# Nanobody changes at the interface with ribosomal protein bS6

Target, small ribosomal subunit protein bS6: MATTKYEVTYIIKPDIDEDNKKALVENYDKVIADNGGTMVESKDWGKRRFAYEIDKYREGTYHIMTFTADNADAVNEFSRLSKIDNAILRSMTVKLDK

Starting nanobody, numbered sequentially along the chain: EVQLVESGGGLVQPGGSLRLSCAASGYSVSLYIMGWYRQAPGKGREFVAAIFGDGSTKYADSVKGRFTISRDNSKNTVYLQMNSLRAEDTAVYYCAAMDLRRGLTTYWGQGTQVTVSS

This is the structural model for those sequences.
């Protein structure tokens, strides 16, 4: 069975409180699991300043998920949800199996 | 157009050191997240190190204390200093540039081979 490793980075608005950030991260971890992903790592890389303004913010909190999946369902659902989530500034998916 | 060119790979003995370079053109390395990834034969590509726009850094646990990412804005170049090299560090090392302004576009170099062997 062909299994693909994905790295998903998403950036959370800096003004989210810690309880809401924790709930947000747990929700996206669950989105991966519910859509056929097997989580390898989900880490908070901390708040960091941007070199330039993004959506009127100069900083954001980076979160990194590394997971494996047999298809793109988890990545596609994450991408769909993160794009409409007001708390997410940016997100990026990197396919790591090549 | 963004181009990333890695160099500095080679054959080195265990415990040795190498410095990899990633020369960028078309973009300023100070404006983007620059990173190093590596891929050993038969394995997936894995994260090694990143340097952010504010100069802060992040490392994979397997390389902490041995590898250092840095940049020289005047040369538009990012470096990976690799010390205390081990056989498991053998891989093709790739430079990556991550552009947050244009919808999170990732640019990759062609890679440079690092081989740690007696």
């Amino acid at each position: 069975m062909a299994t693909t490793k994905y790295e998903v980075t998403y950036i959370i608005k800096p003004d989210i409180d810690e309880d809401n950030k924790k709930a947000l991260v747990e929700n996206y971890d669950k989105v991966i699991a519910d859509n056929g992903g097997t989580m390898v790592e989900s880490k908070d890389w901390g708040k960091r300043r941007f070199a330039y303004e993004i959506d009127k913010y100069r900083e954001g909190t980076y979160h990194i998920m590394t997971f494996t999946a047999d298809n793109a369902d988890a990545v596609n659902e994450f991408s769909r949800l993160s794009k409409i989530d007001n708390a997410i500034l940016r997100s990026m998916t990197v396919k790591l199996d090549k | 157009e963004v181009q990333l060119v890695e160099s500095g790979g080679g054959l080195v003995q265990p415990g040795g050191s190498l410095r990899l370079s990633c020369a960028a053109s078309g973009y300023s390395v100070s404006l983007y997240i620059m990173g190093w990834y590596r891929q050993a034969p038969g394995k997936g590509r894995e994260f090694v190190a990143a340097i952010f726009g504010d100069g802060s850094t992040k490392y994979a646990d397997s390389v902490k204390g041995r590898f250092t990412i840095s940049r020289d804005n005047s040369k538009n170049t990012v470096y990976l200093q690799m010390n205390s090299l081990r056989a498991e560090d053998t891989a093709v090392y790739y430079c990556a540039a991550m552009d947050l302004r244009r919808g999170l576009t990732t640019y990759w170099g062609q890679g440079t081979q690092v081989t740690v062997s007696s």

All structures and outcomes here were computed, not measured, with each effect drawn from a comparison of predicted interfaces.

## CDR3 and the target's Ile11 patch

Round 1 tried Leu100Tyr, which basically pushed predicted binding far downward. The binder's Leu100 had rested against the target's Ile11 and Ile54, with its backbone hydrogen-bonded to the target's Tyr52 and Arg90. The tyrosine variant could not be placed reliably on the target. A polar hydroxyl may have been hard to accommodate in this greasy patch.

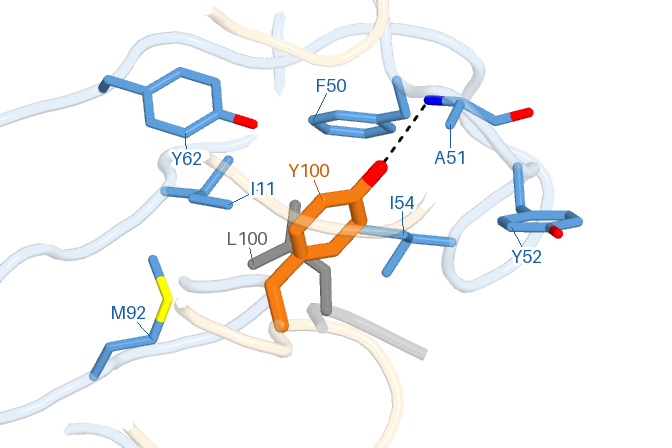
Leu100Tyr near the target's Ile11, Tyr52 and Ile54, with the old side chain gray, the new one orange and target residues blue. Throughout, dashed lines are the polar contacts of just the one model drawn; the text counts only contacts that most of the models share.

Once Leu100Val was introduced in round 2, the nanobody was predicted to be neither a tighter nor a weaker binder. The shorter valine gave up the target's Ile11 and Ile54, along with both backbone hydrogen bonds, and lay against its Arg90 and Met92 instead. One set of contacts apparently made up for the other. The starting design remained the current lead.

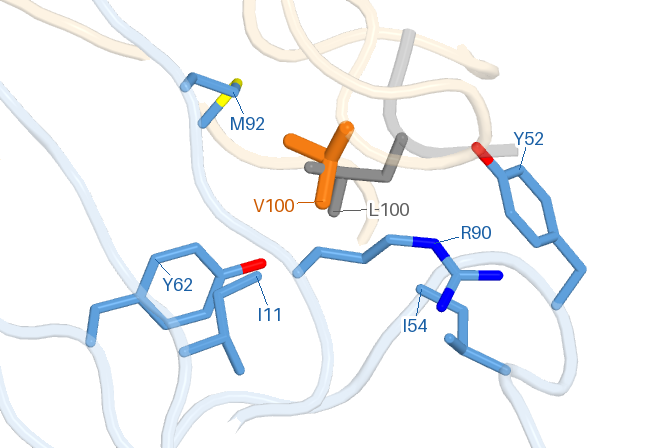
Leu100Val with the target's Ile11, Ile54, Arg90 and Met92.

## The loops along the target's Arg49 and Met92

Given Asp54Asn, the round 3 variant was expected to fall far short of the current lead. The binder's Asp54, in CDR2, had lain against the target's Arg49 and hydrogen-bonded to its backbone. Asparagine is nearly the same size but neutral, and it yielded no dependable model of the complex. This suggested that the negative charge mattered beside the target's Arg48 and Arg49.

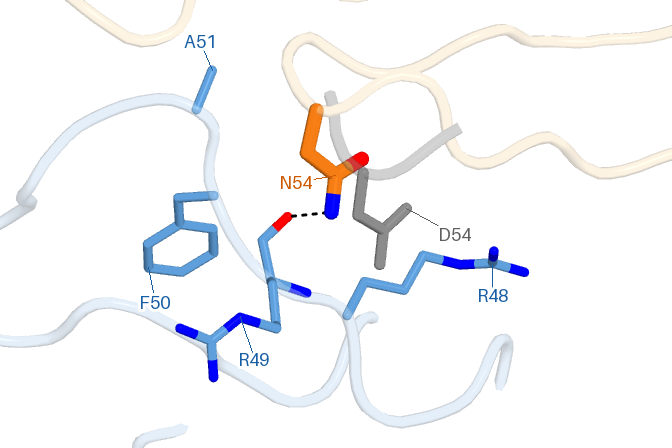
Asp54Asn beside the target's Arg48, Arg49 and Phe50.

Benchmarked against the current lead, round 4's Ser30Glu + Asp54Ser + Leu104Ile ranked much lower for predicted binding. In the binder, Ser30 had only grazed the target's Ala51, Asp54 had held its Arg49, and Leu104 had covered its Arg90, Ser91 and Met92. The variant's placement was too uncertain to read new contacts. Losing the aspartate was a plausible cause after round 3, but the three changes were not separated.

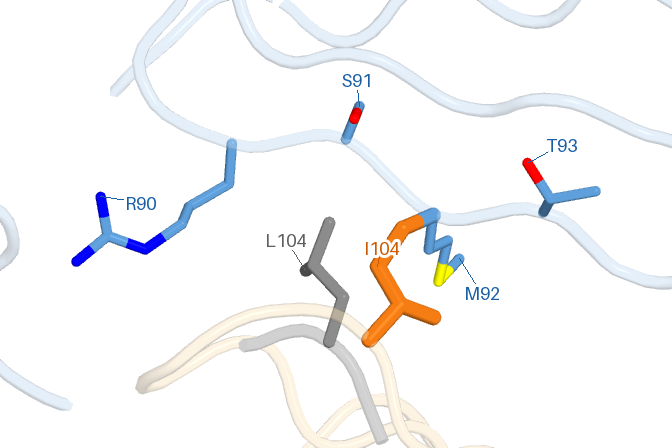
Leu104Ile next to the target's Arg90, Ser91 and Met92.

## The nonpolar contacts of the CDR loops

Carrying Leu100Ile in round 5, the binder formed a modelled interaction that roughly matched that of the current lead. Isoleucine kept leucine's contacts with the target's Ile11 and Ile54 and added packing against its Phe50 and Tyr52. Of the two backbone hydrogen bonds, only the one to the target's Arg90 survived, and the binder's Leu104 slipped off that arginine. Gains and losses seemed to cancel, so Leu100 stayed.

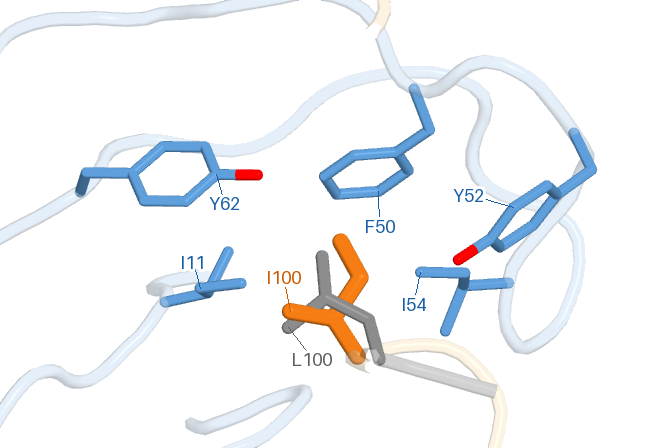
Leu100Ile among the target's Ile11, Phe50, Tyr52 and Ile54.

In round 6, Ile33Val + Phe52Tyr + Met98Tyr drove predicted binding steeply downward. The binder's Ile33 had touched the target's Tyr62, its Phe52 had nestled among the target's Trp45, Arg48 and Tyr62, and its Met98 had met the target's Met92. No trustworthy arrangement emerged for the variant. Shortening one side chain while adding a hydroxyl and a bulky ring nearby may have spoiled the fit, though no single change could be blamed.

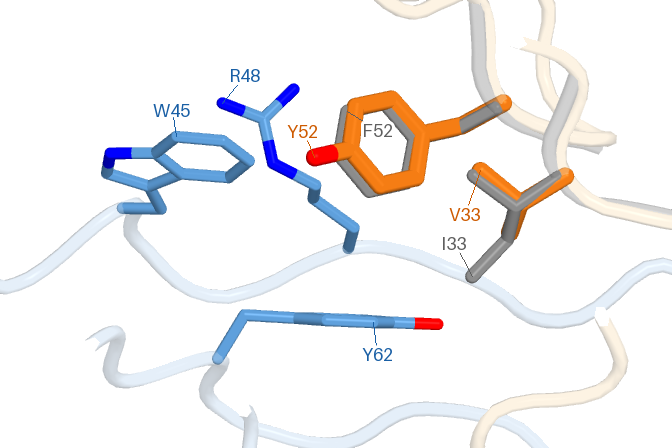
Phe52Tyr and Ile33Val by the target's Trp45, Arg48 and Tyr62, with the variant overlaid on the earlier design's pose.

## CDR2 at the target's Arg48

With Ser56Phe in place for round 7, the nanobody became a weaker binder in the prediction. Its small Ser56 had hydrogen-bonded to the target's Arg48. Phenylalanine has no side-chain group to make that bond, and the variant's position on the target was unresolved. The lost hydroxyl, the added bulk or both could have been responsible. The current lead was unchanged.

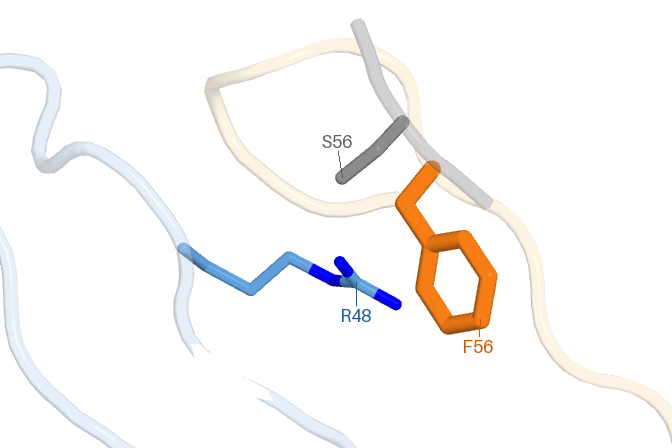
Ser56Phe next to the target's Arg48.

## CDR3 across the target's strands

Given Leu100Phe, the round 8 variant was expected to surpass the current lead, and it took over that role. Where leucine had touched the target's Ile11 and Ile54, the ring spread across its Thr9, Ile11, Tyr62, Arg90 and Met92, keeping the backbone hydrogen bond to Arg90. Elsewhere, the binder's Tyr32, Lys58 and Met98 picked up the target's Ile54, Arg48 and Thr9, respectively, while its Leu104 left the target's Ser91.

A broad nonpolar ring seemed to fill this surface better than leucine, valine or isoleucine. The contrast with round 1 pointed to tyrosine's hydroxyl, rather than its ring, as the earlier problem.

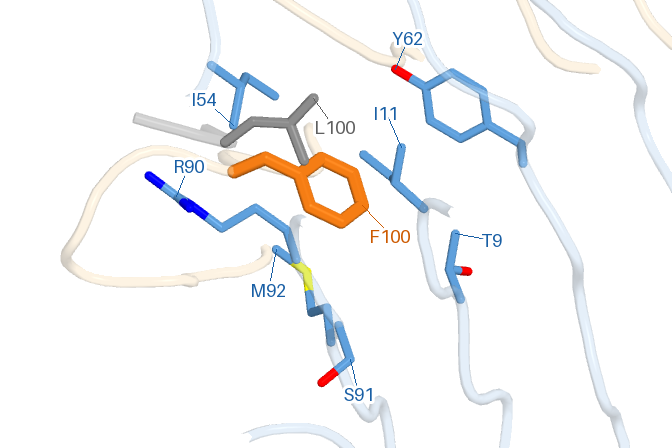
Leu100Phe with the target's Thr9, Ile11, Tyr62, Arg90 and Met92.

Set against the current lead, round 9's Leu104His ranked about equally for predicted binding. The binder's Leu104 had leaned on the target's Arg90 and Met92. Histidine lost the methionine but stayed against the arginine and hydrogen-bonded to it. Trading a nonpolar contact for a polar one appeared to be an even exchange, and Leu104 was retained.

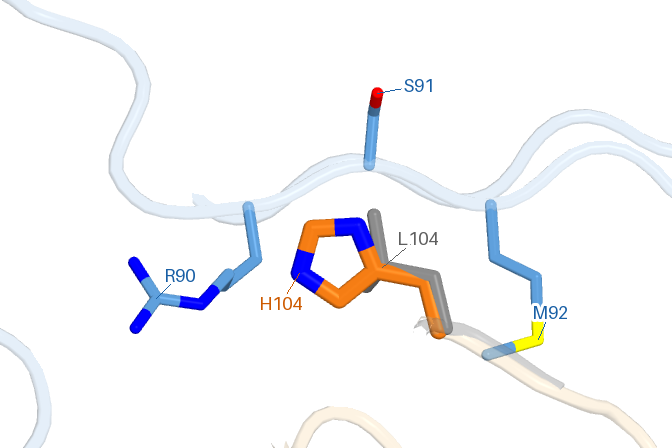
Leu104His beside the target's Arg90, Ser91 and Met92.

## CDR2 and CDR3 together

Carrying Phe52Ile + Thr57Tyr + Leu104Phe in round 10, the binder had a far weaker predicted interaction than the current lead. Its Phe52 had bridged the target's Trp45, Arg48 and Tyr62, its Thr57 had just brushed that Arg48, and its Leu104 had sat on the target's Arg90 and Met92. The variant had no convincing docked position. Removing the ring at position 52 was one possible cause, but either newly added ring could also have interfered.

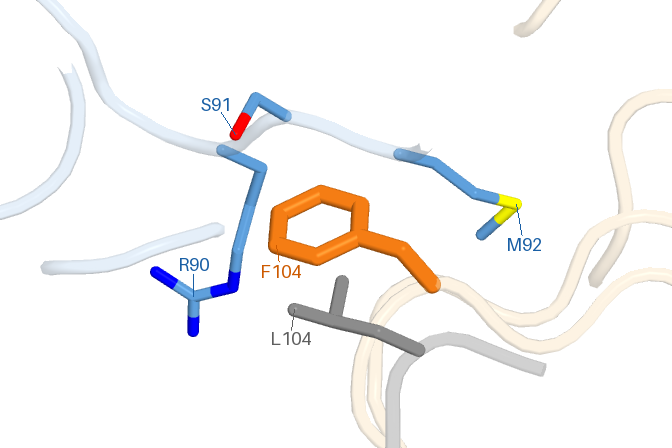
Leu104Phe near the target's Arg90, Ser91 and Met92, with the variant superimposed on the earlier design's pose.

## CDR3 near the target's Glu7 and Met92

Round 11 brought Met98Lys, which pushed predicted binding upward and was carried into the current lead. The binder's Met98 had contacted the target's Thr9 and Met92. Lysine let go of the threonine, kept the methionine and formed a salt bridge with the target's Glu7. The binder's Ala50 also gained the target's Trp45, while its Leu104 lost the target's Met92. Lysine probably suited the site because its carbon chain preserved some packing while its charged tip reached the acid.

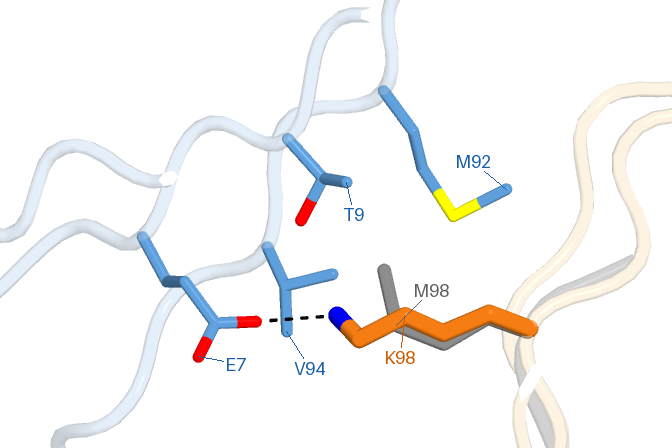
Met98Lys with the target's Glu7, Thr9 and Met92.

Once Thr105Ile was introduced in round 12, the nanobody was expected to bind about as tightly as before. Threonine and isoleucine alike made only glancing contact with the target's Met92. A more hydrophobic side chain presumably had little to bury here, and the change was not kept.

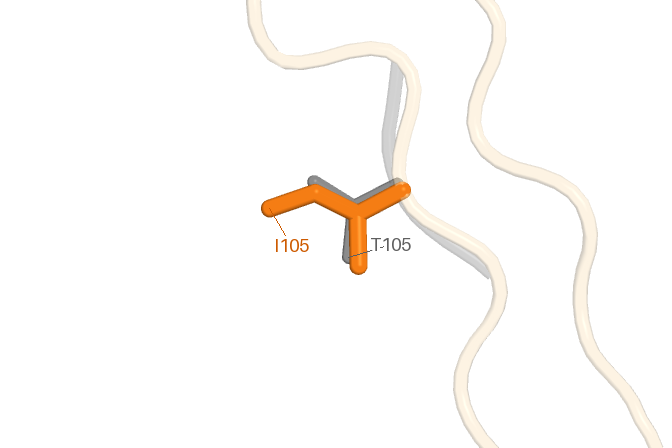
Thr105Ile in the binder, with no target residue near enough to be drawn.

## CDR1 and the target's loop around Tyr52

Given Tyr32Val, the round 13 variant was expected to roughly equal the current lead. The binder's Tyr32 had lain against the target's Phe50 and Ile54 and hydrogen-bonded to the backbone of its Tyr52, whereas valine made no lasting contact. The binder's Ala50 also left the target's Trp45, and its Lys58 was no longer close to the like-charged target Arg48. Either the tyrosine contributed little or eased repulsion offset its loss; the contacts did not settle which. Tyr32 remained for the next round.

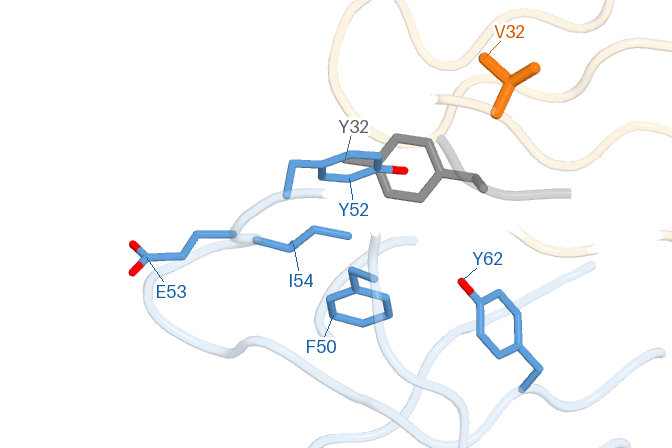
Tyr32Val near the target's Phe50, Tyr52 and Ile54.

## CDR2 from the target's Trp45 to Ala51

Compared with the current lead, round 14's Lys58Leu ranked higher for predicted binding and replaced it. The binder's Lys58 had rested on the target's Trp45, but with its positive charge near the target's Arg48. Leucine kept the tryptophan contact without the charge. Relief of that repulsion was the likely benefit, and it came even though the binder's Ala50 and Thr106 lost touch with the target's Trp45 and Val94, respectively.

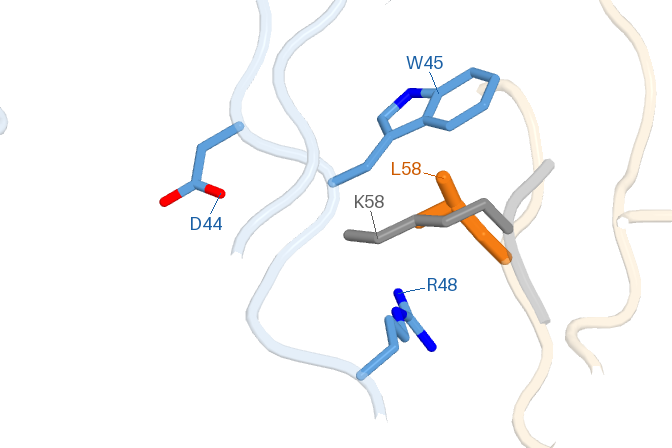
Lys58Leu with the target's Asp44, Trp45 and Arg48.

Carrying Tyr32Leu + Gly53Asn + Leu58Gln in round 15, the binder formed a stronger modelled interaction than the current lead, and all three changes were kept. By then the binder's Tyr32 had no persistent target contact, and leucine made none either. Its Gly53 had also lacked one, but asparagine settled against the target's Phe50 and Ala51 and hydrogen-bonded to the Ala51 backbone. Its Gln58 stayed on the target's Trp45, as leucine had, and added a hydrogen bond to the target's Arg48.

The binder's Phe100 meanwhile lost the target's Tyr62. The two neutral amides offered a reasonable explanation for the gain, but no change was tested alone.

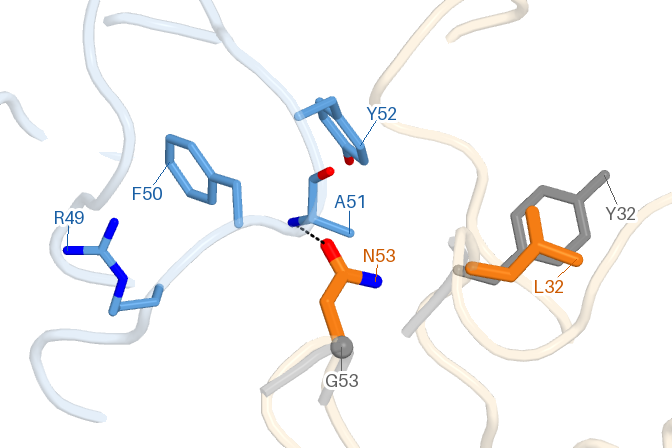
Gly53Asn and Tyr32Leu along the target's Arg49, Phe50, Ala51 and Tyr52.

In round 16, Phe52Gln sent predicted binding sharply downward and was not adopted. The binder's Phe52 had packed among the target's Trp45, Arg48 and Tyr62, and with glutamine no credible complex was obtained. A flexible polar side chain probably could not replace a flat nonpolar ring against two aromatics and an arginine. Rounds 6 and 10 were consistent with a need for phenylalanine, but only this round isolated the position.

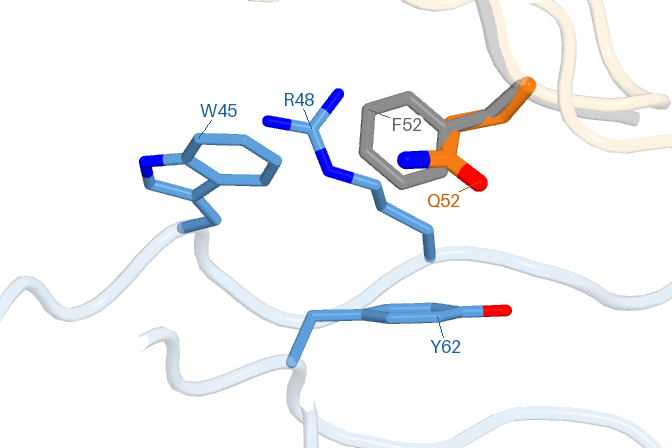
Phe52Gln among the target's Trp45, Arg48 and Tyr62, with the variant laid over the earlier design's pose.

## The whole interface

The best design overall came from round 15 and differed from the start by Tyr32Leu + Gly53Asn + Lys58Gln + Met98Lys + Leu100Phe. It was predicted to bind far better than the starting nanobody, and its interface was modelled with confidence.

Final nanobody: EVQLVESGGGLVQPGGSLRLSCAASGYSVSLLIMGWYRQAPGKGREFVAAIFNDGSTQYADSVKGRFTISRDNSKNTVYLQMNSLRAEDTAVYYCAAKDFRRGLTTYWGQGTQVTVSS

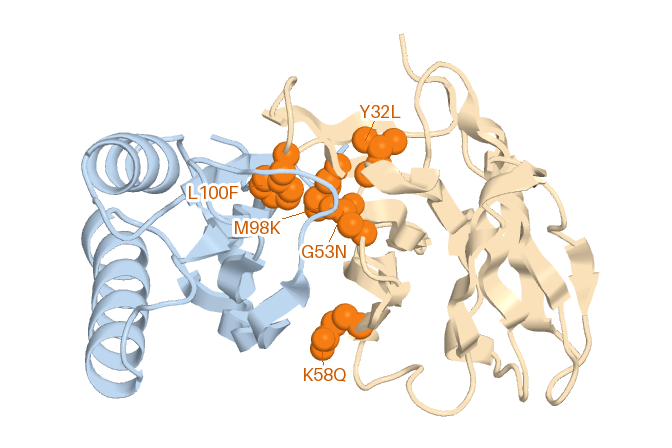
The whole final complex, with the target pale blue, the binder pale orange and the side chains that differ from the start as orange spheres.

For this target, the predictions favored two phenylalanine anchors in the binder: Phe52 against the target's Trp45, Arg48 and Tyr62, and Phe100 across its Thr9, Ile11 and Arg90 to Met92. They also favored a long, positively charged side chain at binder position 98 to pair with the target's Glu7. Along the target's Arg48 to Ala51, the preferred binder residues were an acidic Asp54, a small polar Ser56 and an uncharged residue at 58, with Asn53 and Gln58 supported only as part of a combined change.

The binder's framework supplied further contacts that were never varied, including Tyr37 with the target's Glu7, Arg45 with its Leu96, Phe47 with its Trp45 and Asp61 with its Lys43. Binder positions 32, 104 and 105 tolerated the single changes tried, without predicted gain. The predictions argued against tyrosine at binder position 100, glutamine at 52, loss of the acid at 54, a bulky ring at 56, and a positive charge at 58 beside the target's Arg48.